# Side-chain choices in a minibinder against a DUF1027 protein

The binder covered a mixed surface on a DUF1027 domain-containing protein from the Terrabacteria group: a helix bearing acidic and aliphatic side chains, neighbouring strands with aromatic rings, and the surrounding loops.

Target sequence: MEQNNLVFEVDGTIYELVYNFKDAFQKETFEEKLVDVLKNKPYIVGDISHEKLRLTGFILTKDNNNPKNINNLEDYILEYCNFGAPFFVVKKRNS

Starting minibinder, 92 residues: RRRLRRLRRRFLRIQREILRRMPARTRERLIRRIGVNYASTPEELLLFIFANYFFDKFAERHGLSEENDDFEPFSDEELAREGRELIREALA

Co-folded model of the target and the binder:
């Protein structure tokens, strides 16, 4: 078990913290921003801008042209996040 | 500002290729050293995570930031050499 693995629960759904760049993740703010449409997403990425958390839902698909494919996260970070902005990636687990 | 964004994009592209060609056992060592969750993570996401981790180290080493965007240019060969050295340091 990796030391940076964090598994947690929100409303009966199990999530895994996959990557926590610059300690961006705080469970309380994640829960506050986790709206219903995001709960259906297999991946949720959070980024910090001006001390505010933004959550964005991603999927895993073979369509490499889909901007919400988690495989295209680099393009999302480069396009929509400030240089060096803290961000995190969580994955929805089977519960 | 545009200089730093282009540099980051170039570094990440080059670093992803270095990491993609890495033997699986070496990649597993990096996972343990960096602390990235490896299990069930898609390969392209994992490669970005590693490349981002190393870009952060590269930027720190060279004092790069939005406020300090006056830096000497890097060739692709220099970026690749720097990226490989950072990998070796992480595995040492």
């Amino acid at each position: 078990m990796e030391q940076n693995n964090l598994v947690f629960e929100v409303d009966g759904t199990i999530y895994e913290l996959v990557y926590n760049f610059k300690d961006a993740f705080q469970k309380e703010t994640f829960e506050e921003k986790l709206v219903d449409v995001l709960k259906n997403k297999p991946y949720i990425v959070g980024d910090i801008s001006h001390e505010k958390l933004r959550l964005t839902g991603f999927i895993l698909t073979k369509d490499n042209n889909n901007p919400k494919n988690i495989n295209n996260l680099e393009d999302y970070i480069l396009e929509y996040c400030n240089f060096g902005a803290p961000f995190f990636v969580v994955k929805k687990r089977n519960s | 500002r545009r200089r730093l964004r282009r540099l980051r994009r170039r570094f990440l592209r080059i670093q992803r290729e270095i990491l993609r060609r890495m033997p699986a056992r070496t990649r597993e060592r990096l996972i343990r050293r960096i602390g990235v969750n490896y299990a069930s993570t898609p390969e392209e996401l994992l490669l970005f995570i590693f490349a981002n981790y190393f870009f952060d180290k590269f930027a720190e080493r060279h004092g790069l930031s939005e406020e300090n965007d006056d830096f000497e240019p890097f060739s692709d060969e220099e970026l690749a050499r720097e990226g490989r050295e950072l990998i070796r340091e992480a595995l040492a």

All structures and binding effects here were predicted by computation, not measured at the bench. Each mutant was made from the working design, the best variant up to that point, and compared with it.

## Helices 1 and 2

The first mutation, I31G, removed a binder side chain in helix 2 that had no lasting contact with the target. Predicted affinity rose, and I31G entered the working design. Glycine made no steady contact either, so the contacts did not explain the gain.

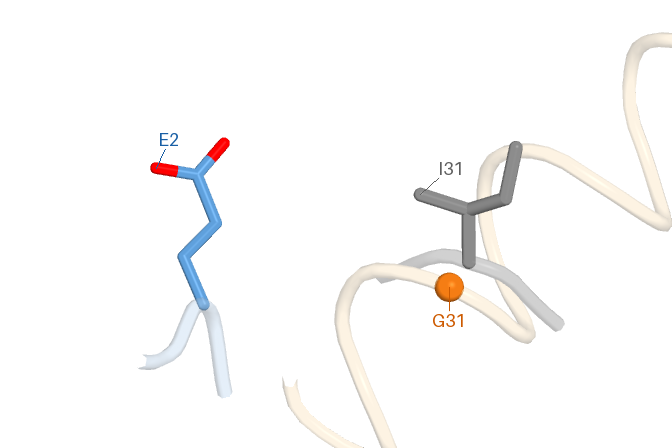
I31G near target E2, with the old side chain in gray, the new residue in orange and the target in blue. Each close-up shows one of several predicted models, with close polar atoms joined by dashes; the text counts only contacts that most of the models share.

R8Q replaced a helix 1 arginine lying against target L78 and F83. The mutant was superior by the score and was kept. Glutamine touched the same residues, while binder R5 gained packing against them and a hydrogen bond to the target's C81 backbone. Removing a charge from this arginine-rich helix may have helped R5 settle.

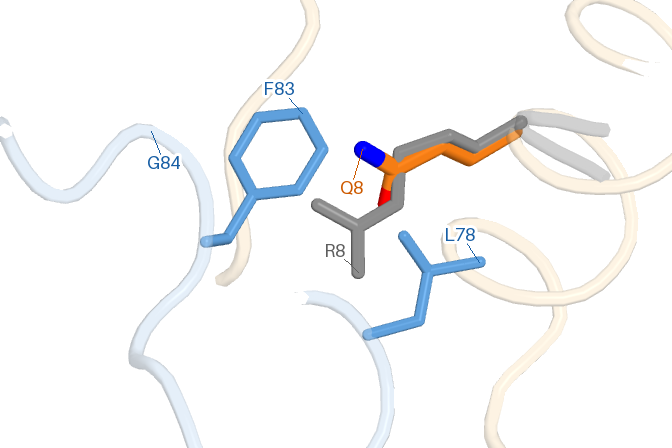
R8Q with target L78, F83 and G84.

## The rim of the interface

I34Y and S40Q came together. Binder I34 had no regular partner, and S40 hydrogen-bonded through its backbone to target K91. Predicted binding was about the same, so neither was retained. The backbone bond survived, as it needed no particular side chain. The tyrosine reached target M1, but contacts with target E16, Y19 and L73 lapsed elsewhere, perhaps cancelling any benefit.

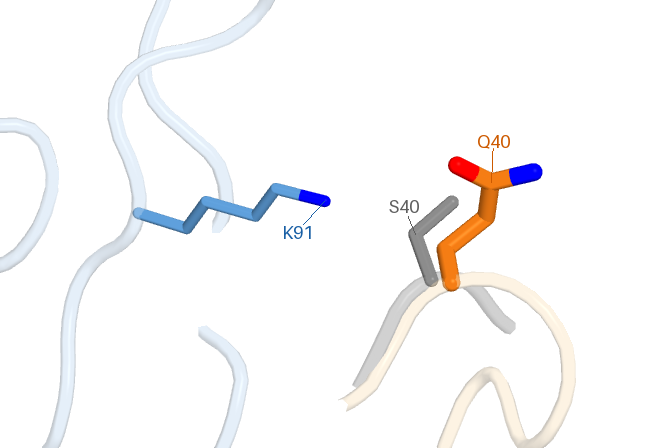
S40Q beside target K91.

M22Q changed a loop residue without steady target contact, while D56E lengthened an aspartate that touched target F21 and formed a salt bridge with K22. Predicted affinity held level, and the working design stood. Glutamate kept the F21 contact without the bridge, suggesting that this charge pair mattered little.

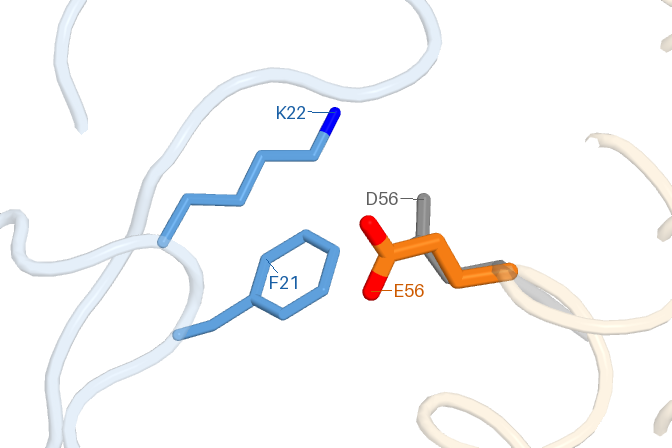
D56E with target F21 and K22.

E66I put a hydrophobic residue in place of a loop glutamate resting on target F83. By the model, the mutant was about as likely to bind, and it was set aside. Isoleucine only grazed the ring, so close packing from this position appeared dispensable.

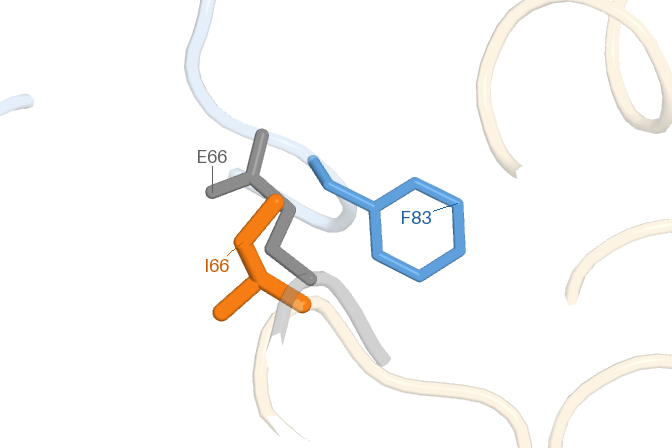
E66I next to target F83.

## Helix 3 and the loop leading into it

Y38A removed a loop tyrosine with no persistent target contact, and N52H replaced a helix 3 asparagine lying against target F87. Predicted binding was stronger, and both mutations were carried forward. Histidine touched target F21 as well as F87, and binder R9 gained a salt bridge to target E74. A flat imidazole plausibly suited these aromatic neighbours, although neither mutation was tested alone.

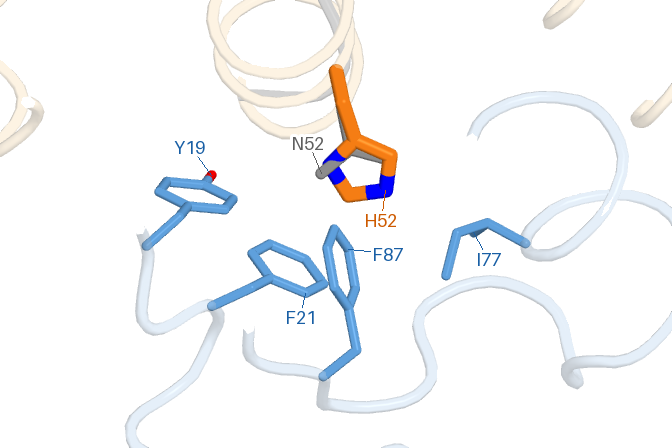
N52H among target Y19, F21, I77 and F87.

Next, H52Q exchanged that histidine, and E44R reversed the charge of a residue touching target N71. The pair was inferior by the score and was dropped. Arginine added a hydrogen bond to the N71 backbone, but glutamine reached only F87, and binder R9 lost its bridges to target E74 and E79. Losing the F21 contact may have contributed, as may the added positive charge.

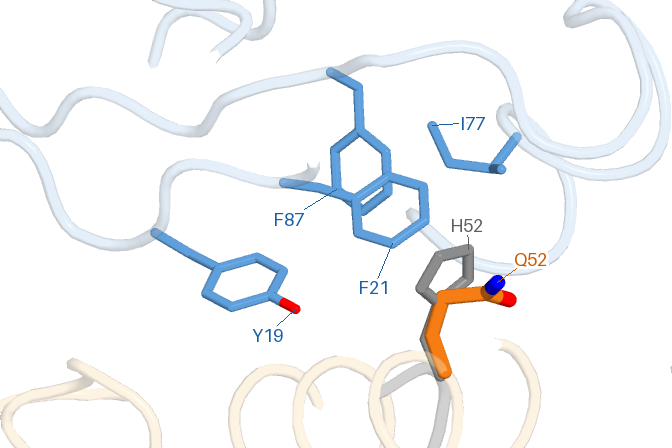
H52Q with target Y19, F21, I77 and F87.

Binder L45, nestled against target Y43 and I70, was mutated alone in L45M. Predicted affinity fell, so leucine stayed. Methionine kept those partners and extended to target V18 and V89, while binder E66 lost its hydrogen bond to the target's F83 backbone. Touching more residues did not ensure a better fit, and the site may have preferred leucine's compact shape.

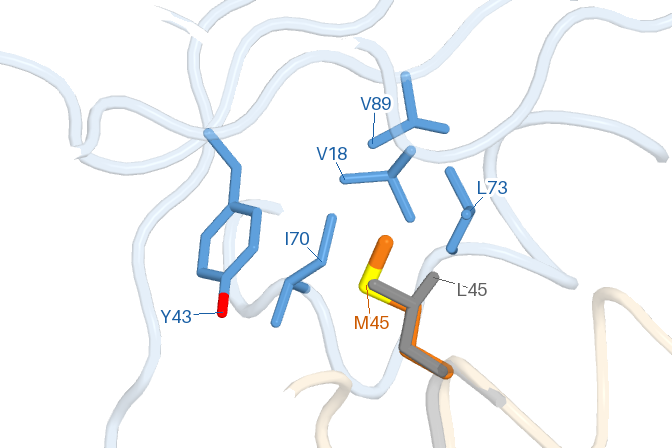
L45M surrounded by target V18, Y43, I70, L73 and V89.

F48R and F55Y altered the helix 3 face, where F48 sat against target L73, E74, I77 and F87, and F55 met target F83. Predicted binding was much weaker, and both were discarded. Tyrosine still met F83, but arginine gave up the ring's partners for target N71, hydrogen-bonding to its backbone. Uncovering the largely hydrophobic patch was the likelier cause, though this pair could not establish it.

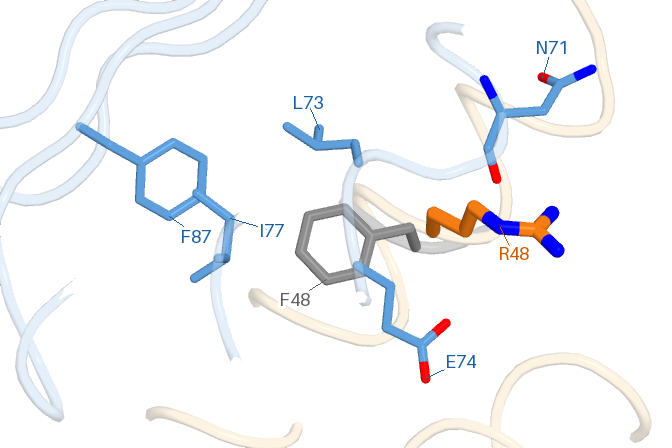
F48R with target N71, L73, E74, I77 and F87.

F48R was then combined with P42L, at a loop proline touching target Y43 and L60. This mutant was far inferior by the score and was not kept. Leucine held only L60, while arginine contacted target N71 and E74 but missed L73, I77 and F87. The shared mutation pointed toward position 48, without ruling out a cost from losing proline's rigidity.

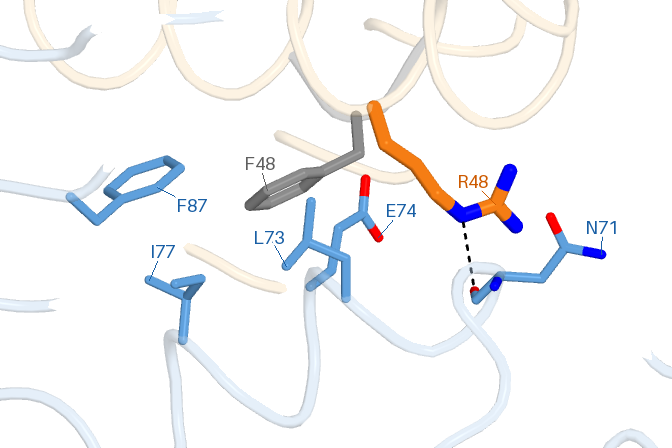
F48R in the mutant also carrying P42L, with target N71, L73, E74, I77 and F87.

F48K replaced the same ring with no accompanying mutation. By the model, the mutant was less likely to bind, and phenylalanine remained. Lysine also contacted target N71 and E74 and left L73, I77 and F87. This isolated a cost at position 48: a flexible, charged chain apparently could not replace a broad nonpolar face, even beside an acidic residue.

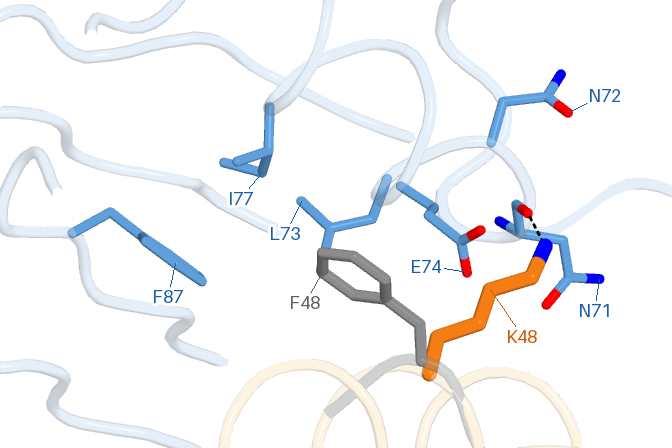
F48K with target N71, N72, L73, E74, I77 and F87.

## Across the faces of helices 1 and 3

Q8Y revisited a binder position whose glutamine now touched only target L78. Predicted affinity was essentially unchanged, so glutamine stayed. Tyrosine added contact with target E74, but binder R5, R9 and L12 each gave up an interaction. Since small and large neutral residues performed alike, the earlier gain may have reflected charge more than size.

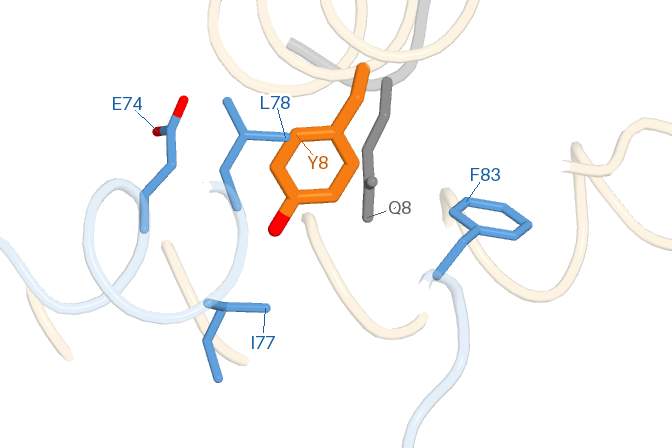
Q8Y with target E74, I77, L78 and F83.

R5N shortened an arginine that hydrogen-bonded to the target backbone at L78 and C81, and L45F enlarged the leucine against target Y43 and I70. Predicted binding weakened, and the pair was rejected. Asparagine lost those bonds, although binder R1 picked up the one to C81. Phenylalanine additionally reached target V18, L73 and V89, while binder P42 lost target Y43. As with methionine, a bigger residue at 45 may have disturbed the fit, but its effect could not be separated from R5N.

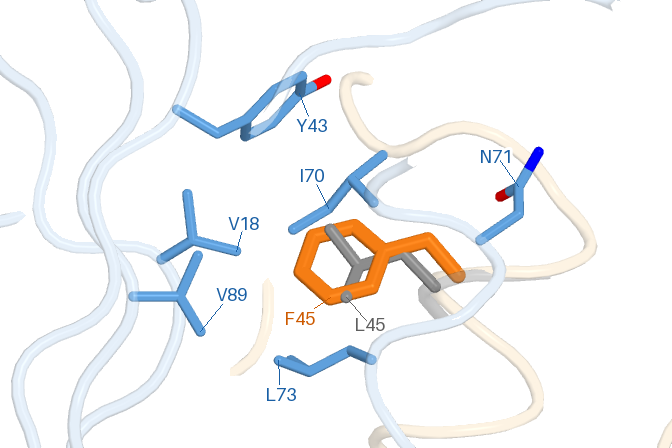
L45F among target V18, Y43, I70, N71, L73 and V89.

L12K charged a position lying on target E74 and L78, while H52N restored asparagine beside target F21 and F87. Predicted affinity dropped, and neither was adopted. Lysine formed a salt bridge with E74 but left L78, and asparagine hydrogen-bonded to target Y19 but left F21. Binder R9 also lost salt bridges. The new polar bonds seemingly did not repay these losses, though either mutation could have been responsible.

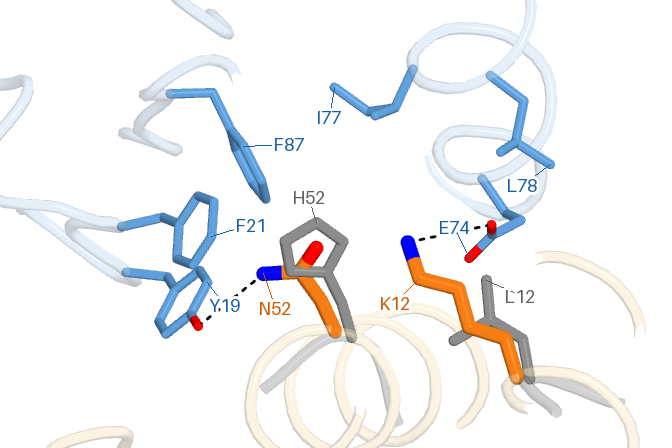
H52N and L12K with target Y19, F21, E74, I77, L78 and F87.

I49E introduced an acid where a helix 3 isoleucine leaned on target Y19. The model rated this mutant far less likely to bind, and isoleucine was retained. Glutamate still touched Y19, and binder H52 even gained a hydrogen bond to it, so lost contacts were no explanation. The probable cost was stripping water from a carboxylate at a nonpolar site.

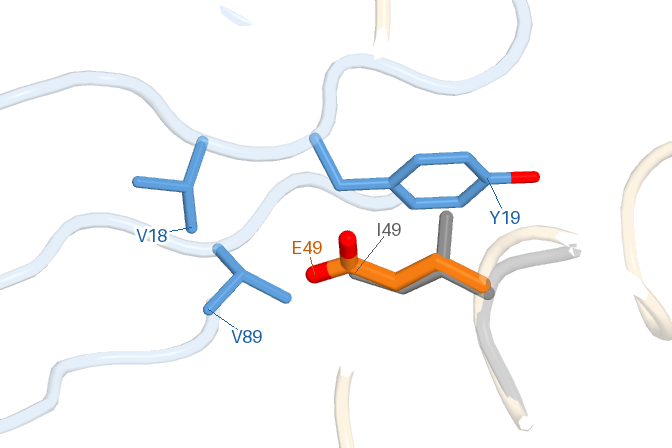
I49E beside target V18, Y19 and V89.

## The target's acidic helix and the flanking loops

R9K replaced an arginine that lay on target L78 and formed salt bridges with E74, D75 and E79. The mutant was comparable by the score, leaving arginine in place. Lysine kept only the L78 contact, which suggested that these bridges added little and that their loss was an unlikely explanation for earlier declines.

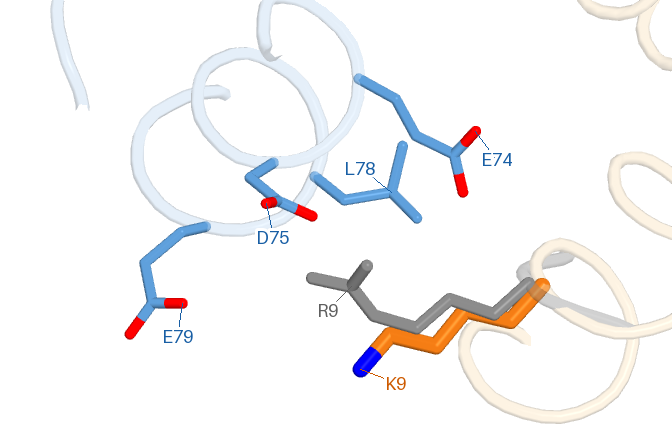
R9K with target E74, D75, L78 and E79.

G35S changed a loop glycine that just brushed target V18, and D56W enlarged the aspartate against target F21. Predicted binding stayed much the same, and neither was taken forward. Serine made only glancing contacts, while tryptophan spread across target F21, F83 and G84. Binder E66 lost its bond to the F83 backbone, possibly offsetting the extra coverage.

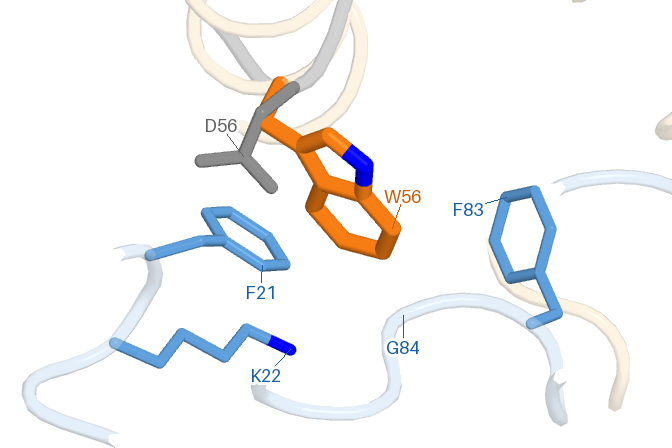
D56W with target F21, K22, F83 and G84.

## What this surface asked of a binder

The best design of the series carried R8Q, I31G, Y38A and N52H. It was far superior to the start by the score, and its interface was predicted with confidence.

Final sequence: RRRLRRLQRRFLRIQREILRRMPARTRERLGRRIGVNAASTPEELLLFIFAHYFFDKFAERHGLSEENDDFEPFSDEELAREGRELIREALA

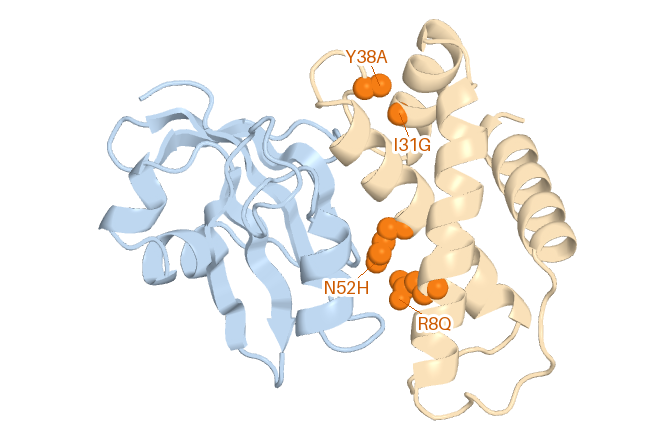
The final complex, with the target in pale blue, the binder in pale orange and side chains that differ from the start as orange spheres.

The predictions favored a nonpolar face on binder helix 3: aromatic F48 against target L73, I77 and F87, hydrophobic I49 on target Y19, and compact L45 against target Y43 and I70. Single mutations supported each of these. Paired mutations more tentatively favored histidine at 52 against target F21 and F87, leucine at 12 on target L78, and arginine at 5 reaching the target backbone. A neutral residue at 8 and glycine at 31 were also preferred.

Binder positions 9, 34, 35, 40, 56 and 66 tolerated the substitutions tried, without predicted gain. The predictions argued for avoiding charge at 48 and 49, longer or bulkier side chains at 45, and trades of hydrophobic packing for extra polar bonds.